Side-chain replacements in a minibinder against a glutaredoxin family protein

The target was a glutaredoxin family protein from Gammaproteobacteria.

Target sequence: MLPESHDRSRICVYTRPGCHLCELLIDELLPLIRGRLDLEVLNIDTRPDWTEKYGMRIPVVEYAGQTLCQYHLDAAAIRSVLRNLPGSQARRNVYTSPRL

Starting binder sequence: PSAAERRREGIEIMQRVRQLFNSIIREAKREGMSRREFEDRLSQVFLRHLARHPLSDEALEPFDELMKAYLRQYDRWLRRRRQ

Structure prediction before any mutation:
């Protein structure tokens, strides 16, 4: 399953099993994107071309075919992506809890 | 060796470096290493395992970035301990 560079609803993180920095980055990333973007965690060991491209760089965060950050999270880059999402504000405002 | 073989070797070396860095940061937290001693221990990984390796030039930027990431993590841990 290949991530598509045109998919603007999804953010991808290239990782490897046992990657400590990858685990830390994902823990920081999830609260920033919750309800706004779907997270896709990709194991670079499943494809030789990913191993070659990302193997010295993991974790690598990509959105719409562009690298946002690597090695550690750049929260400003993530927030910039979130501000530019089409329709994300409207979707968030529609869903409200029926209980107060 | 081919360019592809050199890149594969570089990836394997960096996996080993990551394992060493994980071991060093765990020891540093257990023993209460100073920031300076922790940085020196990470730098020794380069000298002992990478400096003379045929792919050391290709690994220089990834090593530096990895080292910065681990130093950042240790700085955060040290700040939390002072509270």
């Amino acid at each position: 399953m290949l991530p598509e560079s045109h998919d603007r609803s999804r953010i991808c993180v290239y990782t490897r099993p046992g990657c400590h920095l990858c685990e830390l980055l994902i823990d920081e990333l999830l609260p920033l994107i919750r309800g706004r973007l779907d997270l896709e965690v990709l194991n670079i060991d499943t494809r030789p071309d990913w191993t070659e491209k990302y193997g010295m760089r993991i974790p690598v965060v990509e959105y719409a075919g562009q690298t946002l950050c690597q090695y550690h999270l750049d929260a400003a880059a993530i927030r910039s992506v979130l501000r530019n999402l089409p329709g994300s504000q409207a979707r968030r405002n529609v869903y409200t809890s029926p209980r107060l | 060796p081919s360019a592809a073989e050199r890149r594969r070797e570089g990836i394997e070396i960096m996996q080993r470096v990551r394992q060493l860095f994980n071991s060093i940061i765990r020891e540093a937290k257990r023993e209460g290493m100073s920031r300076r001693e922790f940085e020196d221990r990470l730098s020794q990984v380069f000298l002992r395992h990478l400096a003379r390796h045929p792919l050391s030039d290709e690994a220089l930027e990834p090593f530096d970035e990895l080292m910065k990431a681990y130093l950042r993590q240790y700085d955060r841990w040290l700040r939390r301990r002072r509270q």

All structures were predicted, and every judgement of binding was computed from their interfaces rather than measured.

The first mutant carried tyrosine in place of Arg72, a residue of the binder's third helix that only grazed the target's His72 and Leu73. The modelled interface improved greatly, and the mutant became the incumbent. Tyr72 hydrogen-bonded to the target's Glu28 and packed against its His72, while the binder's Ala69 gained contact with target Tyr71, and Arg76 with Glu28. A rigid ring tipped with a hydroxyl probably served both partners better than a flexible arginine.

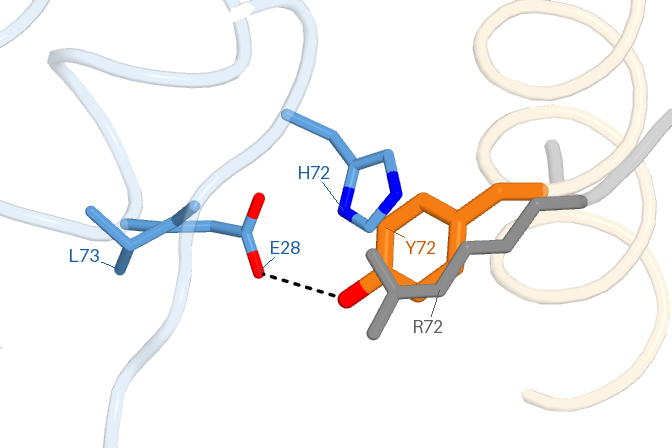
Tyrosine (orange) in place of the binder's Arg72 (gray), with target residues Glu28, His72 and Leu73 in blue. Each close-up shows one of several predicted models, with close polar atoms joined by dashes; a bond that most other predictions lack is treated as absent in the text.

Histidine was then tried in place of Tyr72, which engaged the target's Glu28 and His72. This mutant ranked far lower and was discarded. The histidine scarcely reached Glu28 and kept neither the hydrogen bond nor the packing, suggesting that a smaller polar ring was too short to span the site.

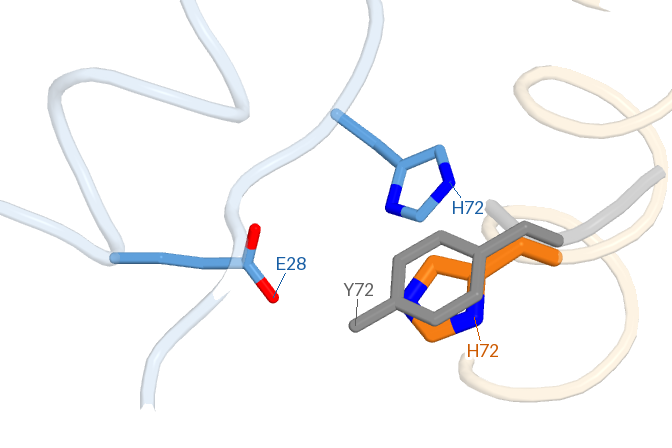
Histidine in place of binder Tyr72, beside target Glu28 and His72.

Glutamate in place of the same Tyr72 exchanged the ring that met target His72 and Glu28 for a carboxylate. By the model, binding became much less likely, and tyrosine stayed. No reliable bound arrangement emerged, although loss of the ring and repulsion from Glu28 were both plausible causes.

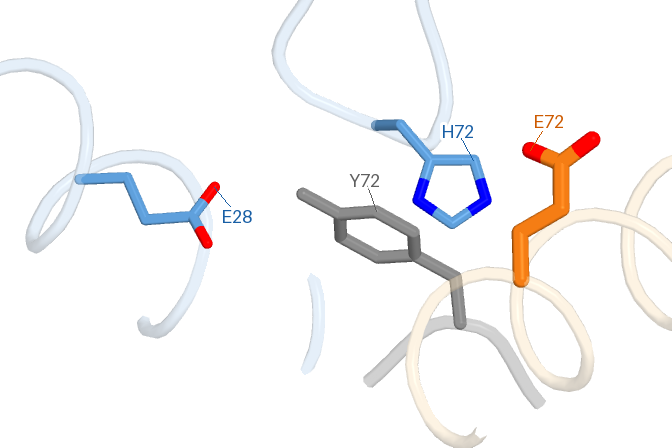
Glutamate in place of binder Tyr72, with target Glu28 and His72.

In the binder's first helix, phenylalanine was put in place of Ile25, which just brushed the target's His20. The modelled interface improved, and Phe25 joined Tyr72 in the incumbent. The ring packed against both His20 and Leu24 of the target, apparently covering a helical surface that the shorter isoleucine could hardly reach.

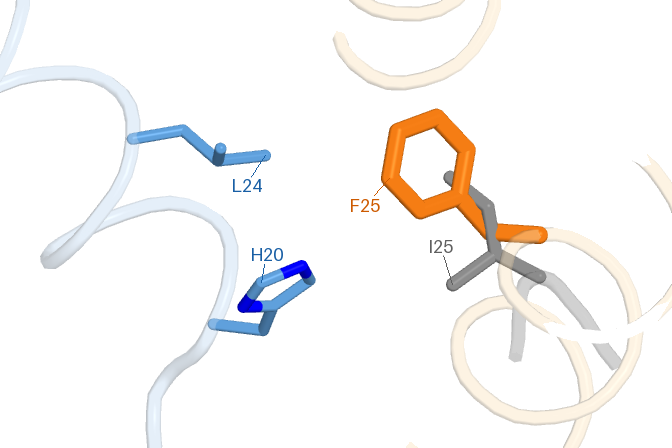
Phenylalanine in place of binder Ile25, with target His20 and Leu24.

The next mutant had isoleucine in place of Glu65, a third-helix residue lying against the target's Tyr71. It ranked far below the incumbent. Isoleucine still touched Tyr71, but the binder's Ala69 lost contact with target His72. The branched side chain may have shifted how the helix sat on this loop, though so small a change in contacts hardly explained the size of the drop.

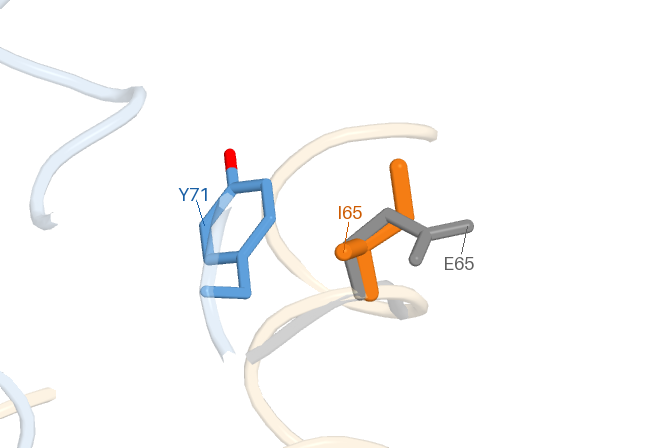
Isoleucine in place of binder Glu65, next to target Tyr71.

Further along that helix, tyrosine was introduced in place of Gln73, which rested on the target's Leu24. The ranking was essentially unchanged, and glutamine was retained. Tyr73 packed against target Leu21, Leu24, Glu28 and His72, and hydrogen-bonded to Glu28 and the backbone of Leu73. The binder's Asn22 also gained a hydrogen bond to target His20. However, the binder's Tyr72 and Arg76 no longer packed on Glu28, so the new ring may have gained its contacts at its neighbours' expense.

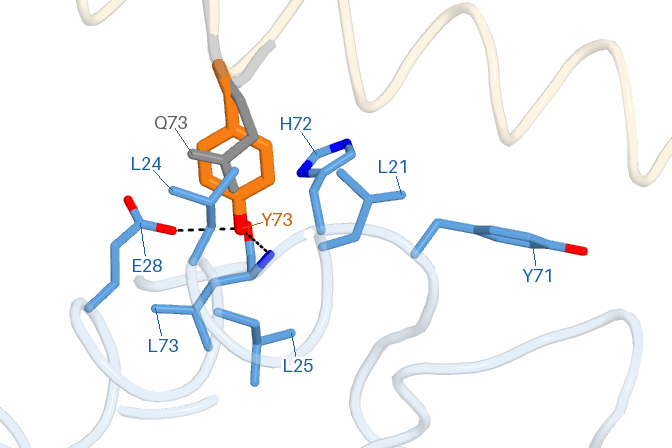
Tyrosine in place of binder Gln73, among target Leu21, Leu24, Glu28, His72 and Leu73.

Tyrosine was also tested in place of Gly10, a first-helix residue in marginal contact with the target's Met56. The modelled interface held level, and the replacement was not kept. The ring lay against Met56, and the binder's Arg7 formed a salt bridge with target Glu52. Other binder residues already covered Met56, which perhaps left little to gain.

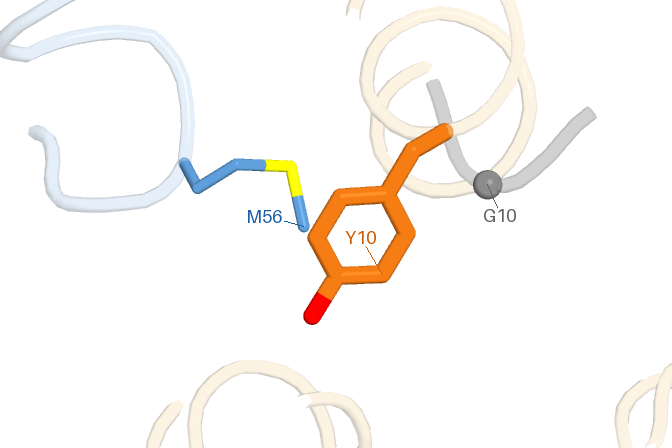
Tyrosine in place of binder Gly10, near target Met56.

Glutamate in place of Gln73 put a negative charge on the binder side chain that touched target Leu24. This mutant was less likely to bind, by the model. The Leu24 contact survived, but the binder's Tyr72 lost its hydrogen bond and packing with target Glu28, and Ala69 parted from target His72. Since the two side chains are nearly identical in shape, repulsion from nearby Glu28 was a likely cause.

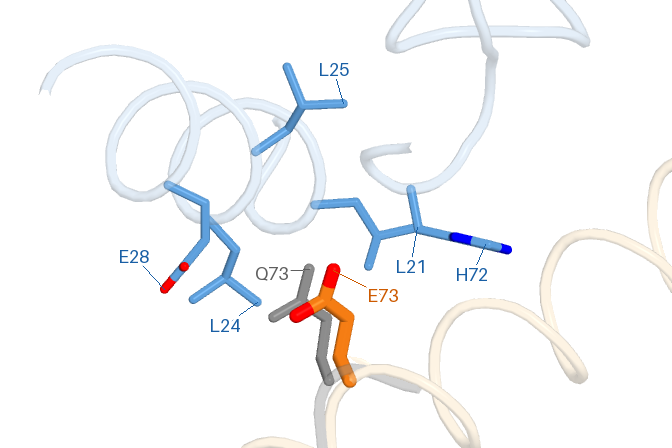
Glutamate in place of binder Gln73, with target Leu21, Leu24, Glu28 and His72.

Lysine in place of Gln73 brought the opposite charge to the same contact with target Leu24. The ranking fell steeply, and the model could not place the binder with confidence. Any attraction to Glu28 was evidently insufficient, possibly because a charge of either sign was costly to bury beside the target's leucines.

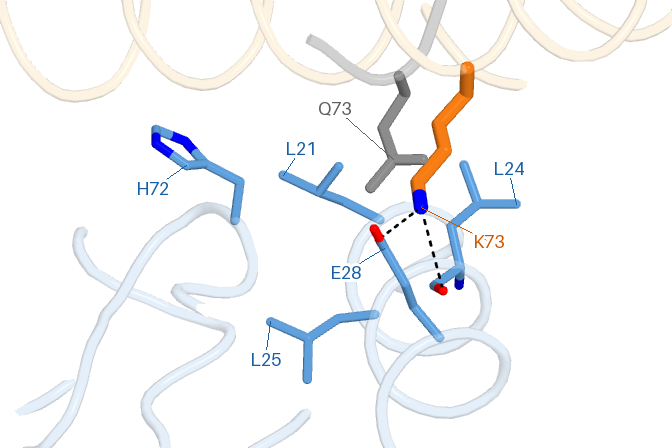
Lysine in place of binder Gln73, with target Leu21, Leu24, Glu28 and His72.

Methionine in place of Gln73 presented target Leu24 with a nonpolar side chain. The modelled interface deteriorated sharply, so Gln73 again remained. Met73 packed on the target's His20, Leu21 and Leu24. The binder's Tyr72 and Arg76 also reached Leu24, and its Arg26 hydrogen-bonded to His20, but Phe25 lost Leu24 and Ala69 lost target His72. This rearrangement suggested a less favourable seating of the helices. Charge alone could not account for the pattern at this position, where only glutamine and tyrosine, both neutral with polar tips, were tolerated.

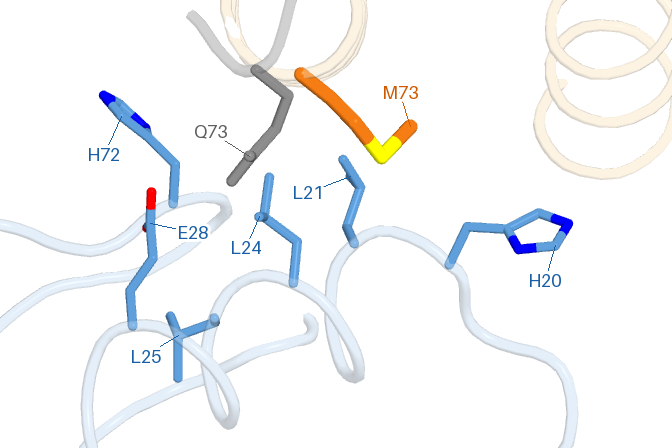
Methionine in place of binder Gln73, with target His20, Leu21, Leu24 and His72.

Another mutant carried valine in place of Phe63, whose ring extended from the binder's third helix to the target's Met56. It ranked higher and became the incumbent, with Tyr72 and Phe25 retained. Valine made no persistent target contact itself, but in the first helix Arg7 gained packing on target Met56, and Ile11 on Thr51 and Gly55. Removing the bulky ring may have let that helix settle closer to the target.

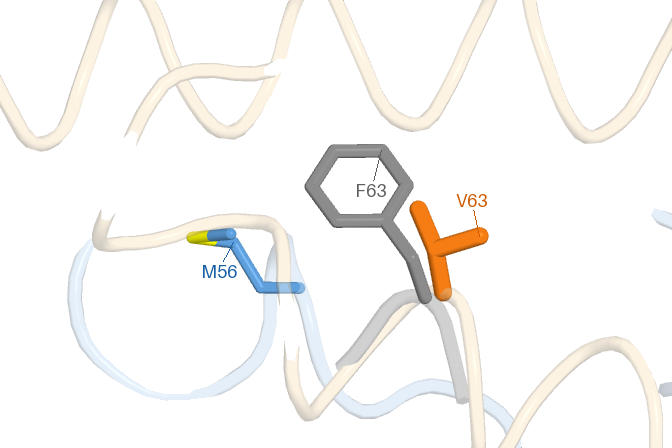
Valine in place of binder Phe63, near target Met56.

Next door, lysine was put in place of Pro62, which also lay against the target's Met56. The modelled interface deteriorated, and proline was kept. Lysine preserved the Met56 contact, but the binder's Leu66 came away from target Leu21. The rigidity of proline possibly helped to position this end of the third helix.

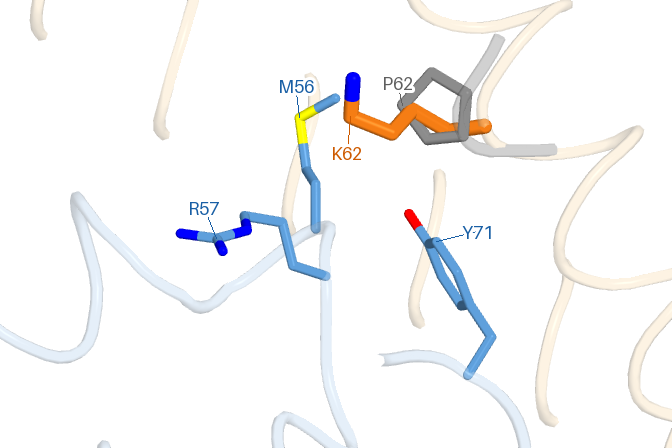
Lysine in place of binder Pro62, with target Met56, Arg57 and Tyr71.

Lysine was likewise tried in place of Tyr70, a third-helix residue packed against the target's Leu21. The model judged this mutant much less likely to bind and found no dependable position for it on the target. A flexible, charged side chain was presumably a poor substitute for an aromatic ring over a hydrophobic leucine.

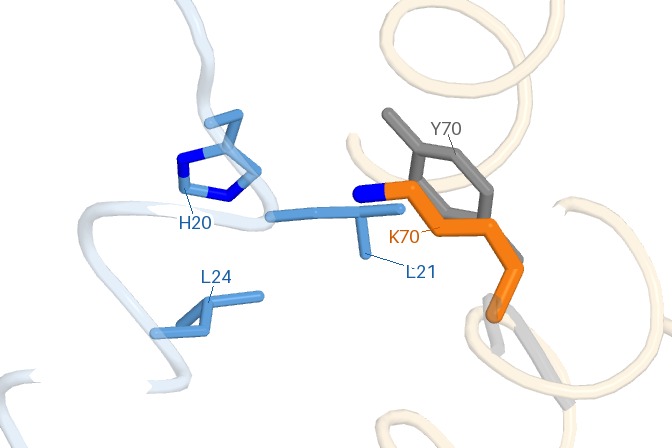
Lysine in place of binder Tyr70, overlaid on the earlier design's pose, with target His20, Leu21 and Leu24.

Back in the first helix, aspartate was introduced in place of Asn22, which touched the target's His20. The mutant ranked about level with the incumbent and was not adopted. Asp22 kept the packing and added a hydrogen bond to His20, whose value may have been offset by the cost of drawing a carboxylate out of water.

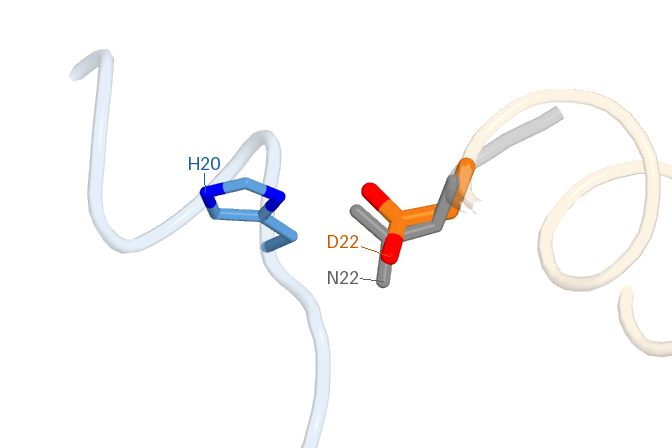
Aspartate in place of binder Asn22, beside target His20.

One turn away, lysine was tested in place of Arg18, which packed on the target's Ile58 and hydrogen-bonded to its backbone. The modelled interface deteriorated greatly. Lysine kept the hydrogen bond but not the packing, while the binder's Asn22 lost target His20 and its Leu66 lost target Leu21. Positive charge was apparently not enough, and the broad, flat guanidinium group of arginine probably helped to seat the binder.

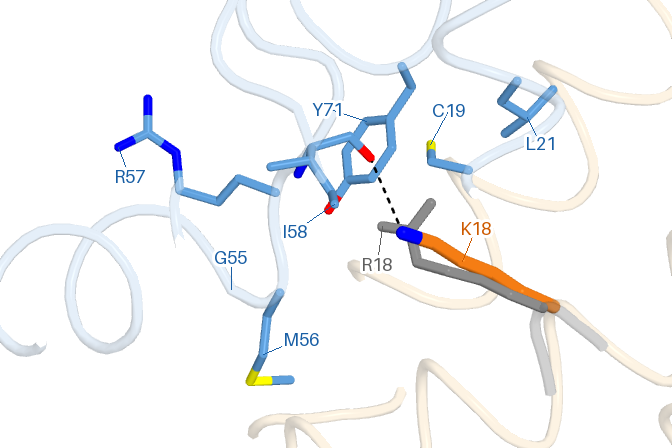
Lysine in place of binder Arg18, with target Leu21, Met56, Arg57 and Ile58.

Alanine in place of Gln15 shortened a first-helix side chain that by then only skimmed the target's Arg16. The predicted likelihood of binding hardly moved, and the incumbent stood. Alanine had no lasting contact with the target, implying that the glutamine had contributed little.

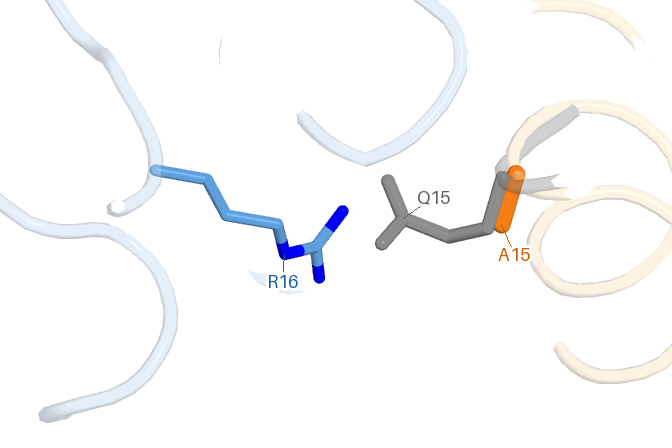
Alanine in place of binder Gln15, near target Arg16.

Leucine in place of Asn22 made the binder's contact with target His20 nonpolar. The ranking stayed about the same, and asparagine remained. Leucine also packed on His20, so this position seemed indifferent to whether a side chain of this size was polar, acidic or hydrophobic.

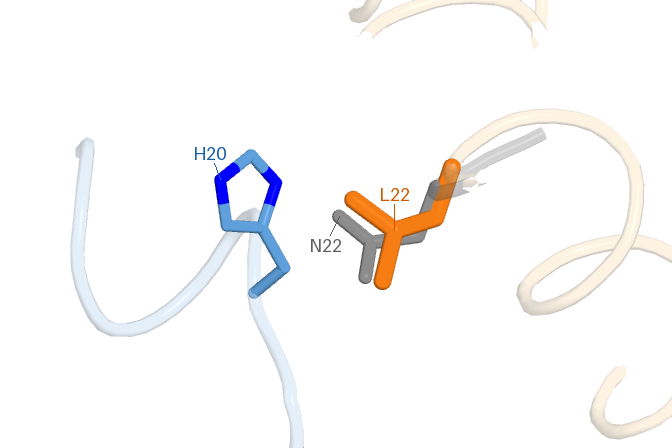
Leucine in place of binder Asn22, beside target His20.

The best design overall therefore carried Phe25, Val63 and Tyr72. It ranked far higher than the starting binder, and its interface was predicted with confidence.

Final binder sequence: PSAAERRREGIEIMQRVRQLFNSIFREAKREGMSRREFEDRLSQVFLRHLARHPLSDEALEPVDELMKAYLYQYDRWLRRRRQ

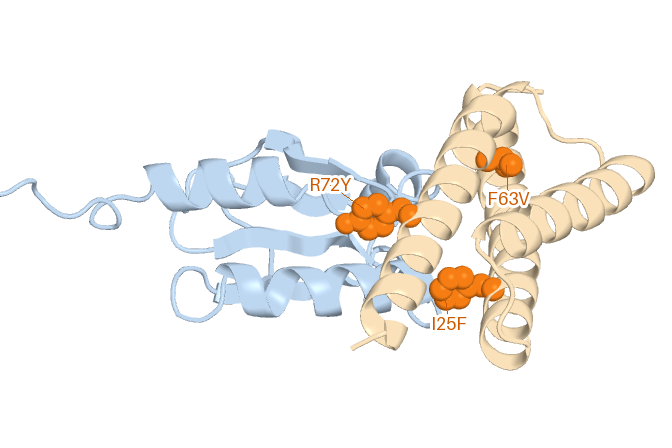
The whole final complex, with the target in pale blue, the binder in pale orange and the side chains that differ from the start as orange spheres.

Taken together, the predictions favoured aromatic cover for the target's helical face, with binder Phe25 on His20 and Leu24, binder Tyr70 on Leu21, and binder Tyr72 reaching both Glu28 and His72. Target Glu28 also formed a salt bridge with binder Arg76. Along the target loop containing Met56, they favoured arginine at binder position 18 against Ile58, proline at 62 and the smaller valine at 63, with binder Arg7, Ile11 and Met14 lying on Met56. Glutamate was preferred to isoleucine at 65, and position 73 suited a neutral side chain with a polar tip. Binder positions 10, 15 and 22 tolerated the replacements tried without benefiting from them. The changes to avoid, by the model, were histidine or glutamate at 72, a charge or methionine at 73, and lysine at 18, 62 or 70. Additional contacts were no guarantee of a better modelled interface, especially when they displaced existing ones.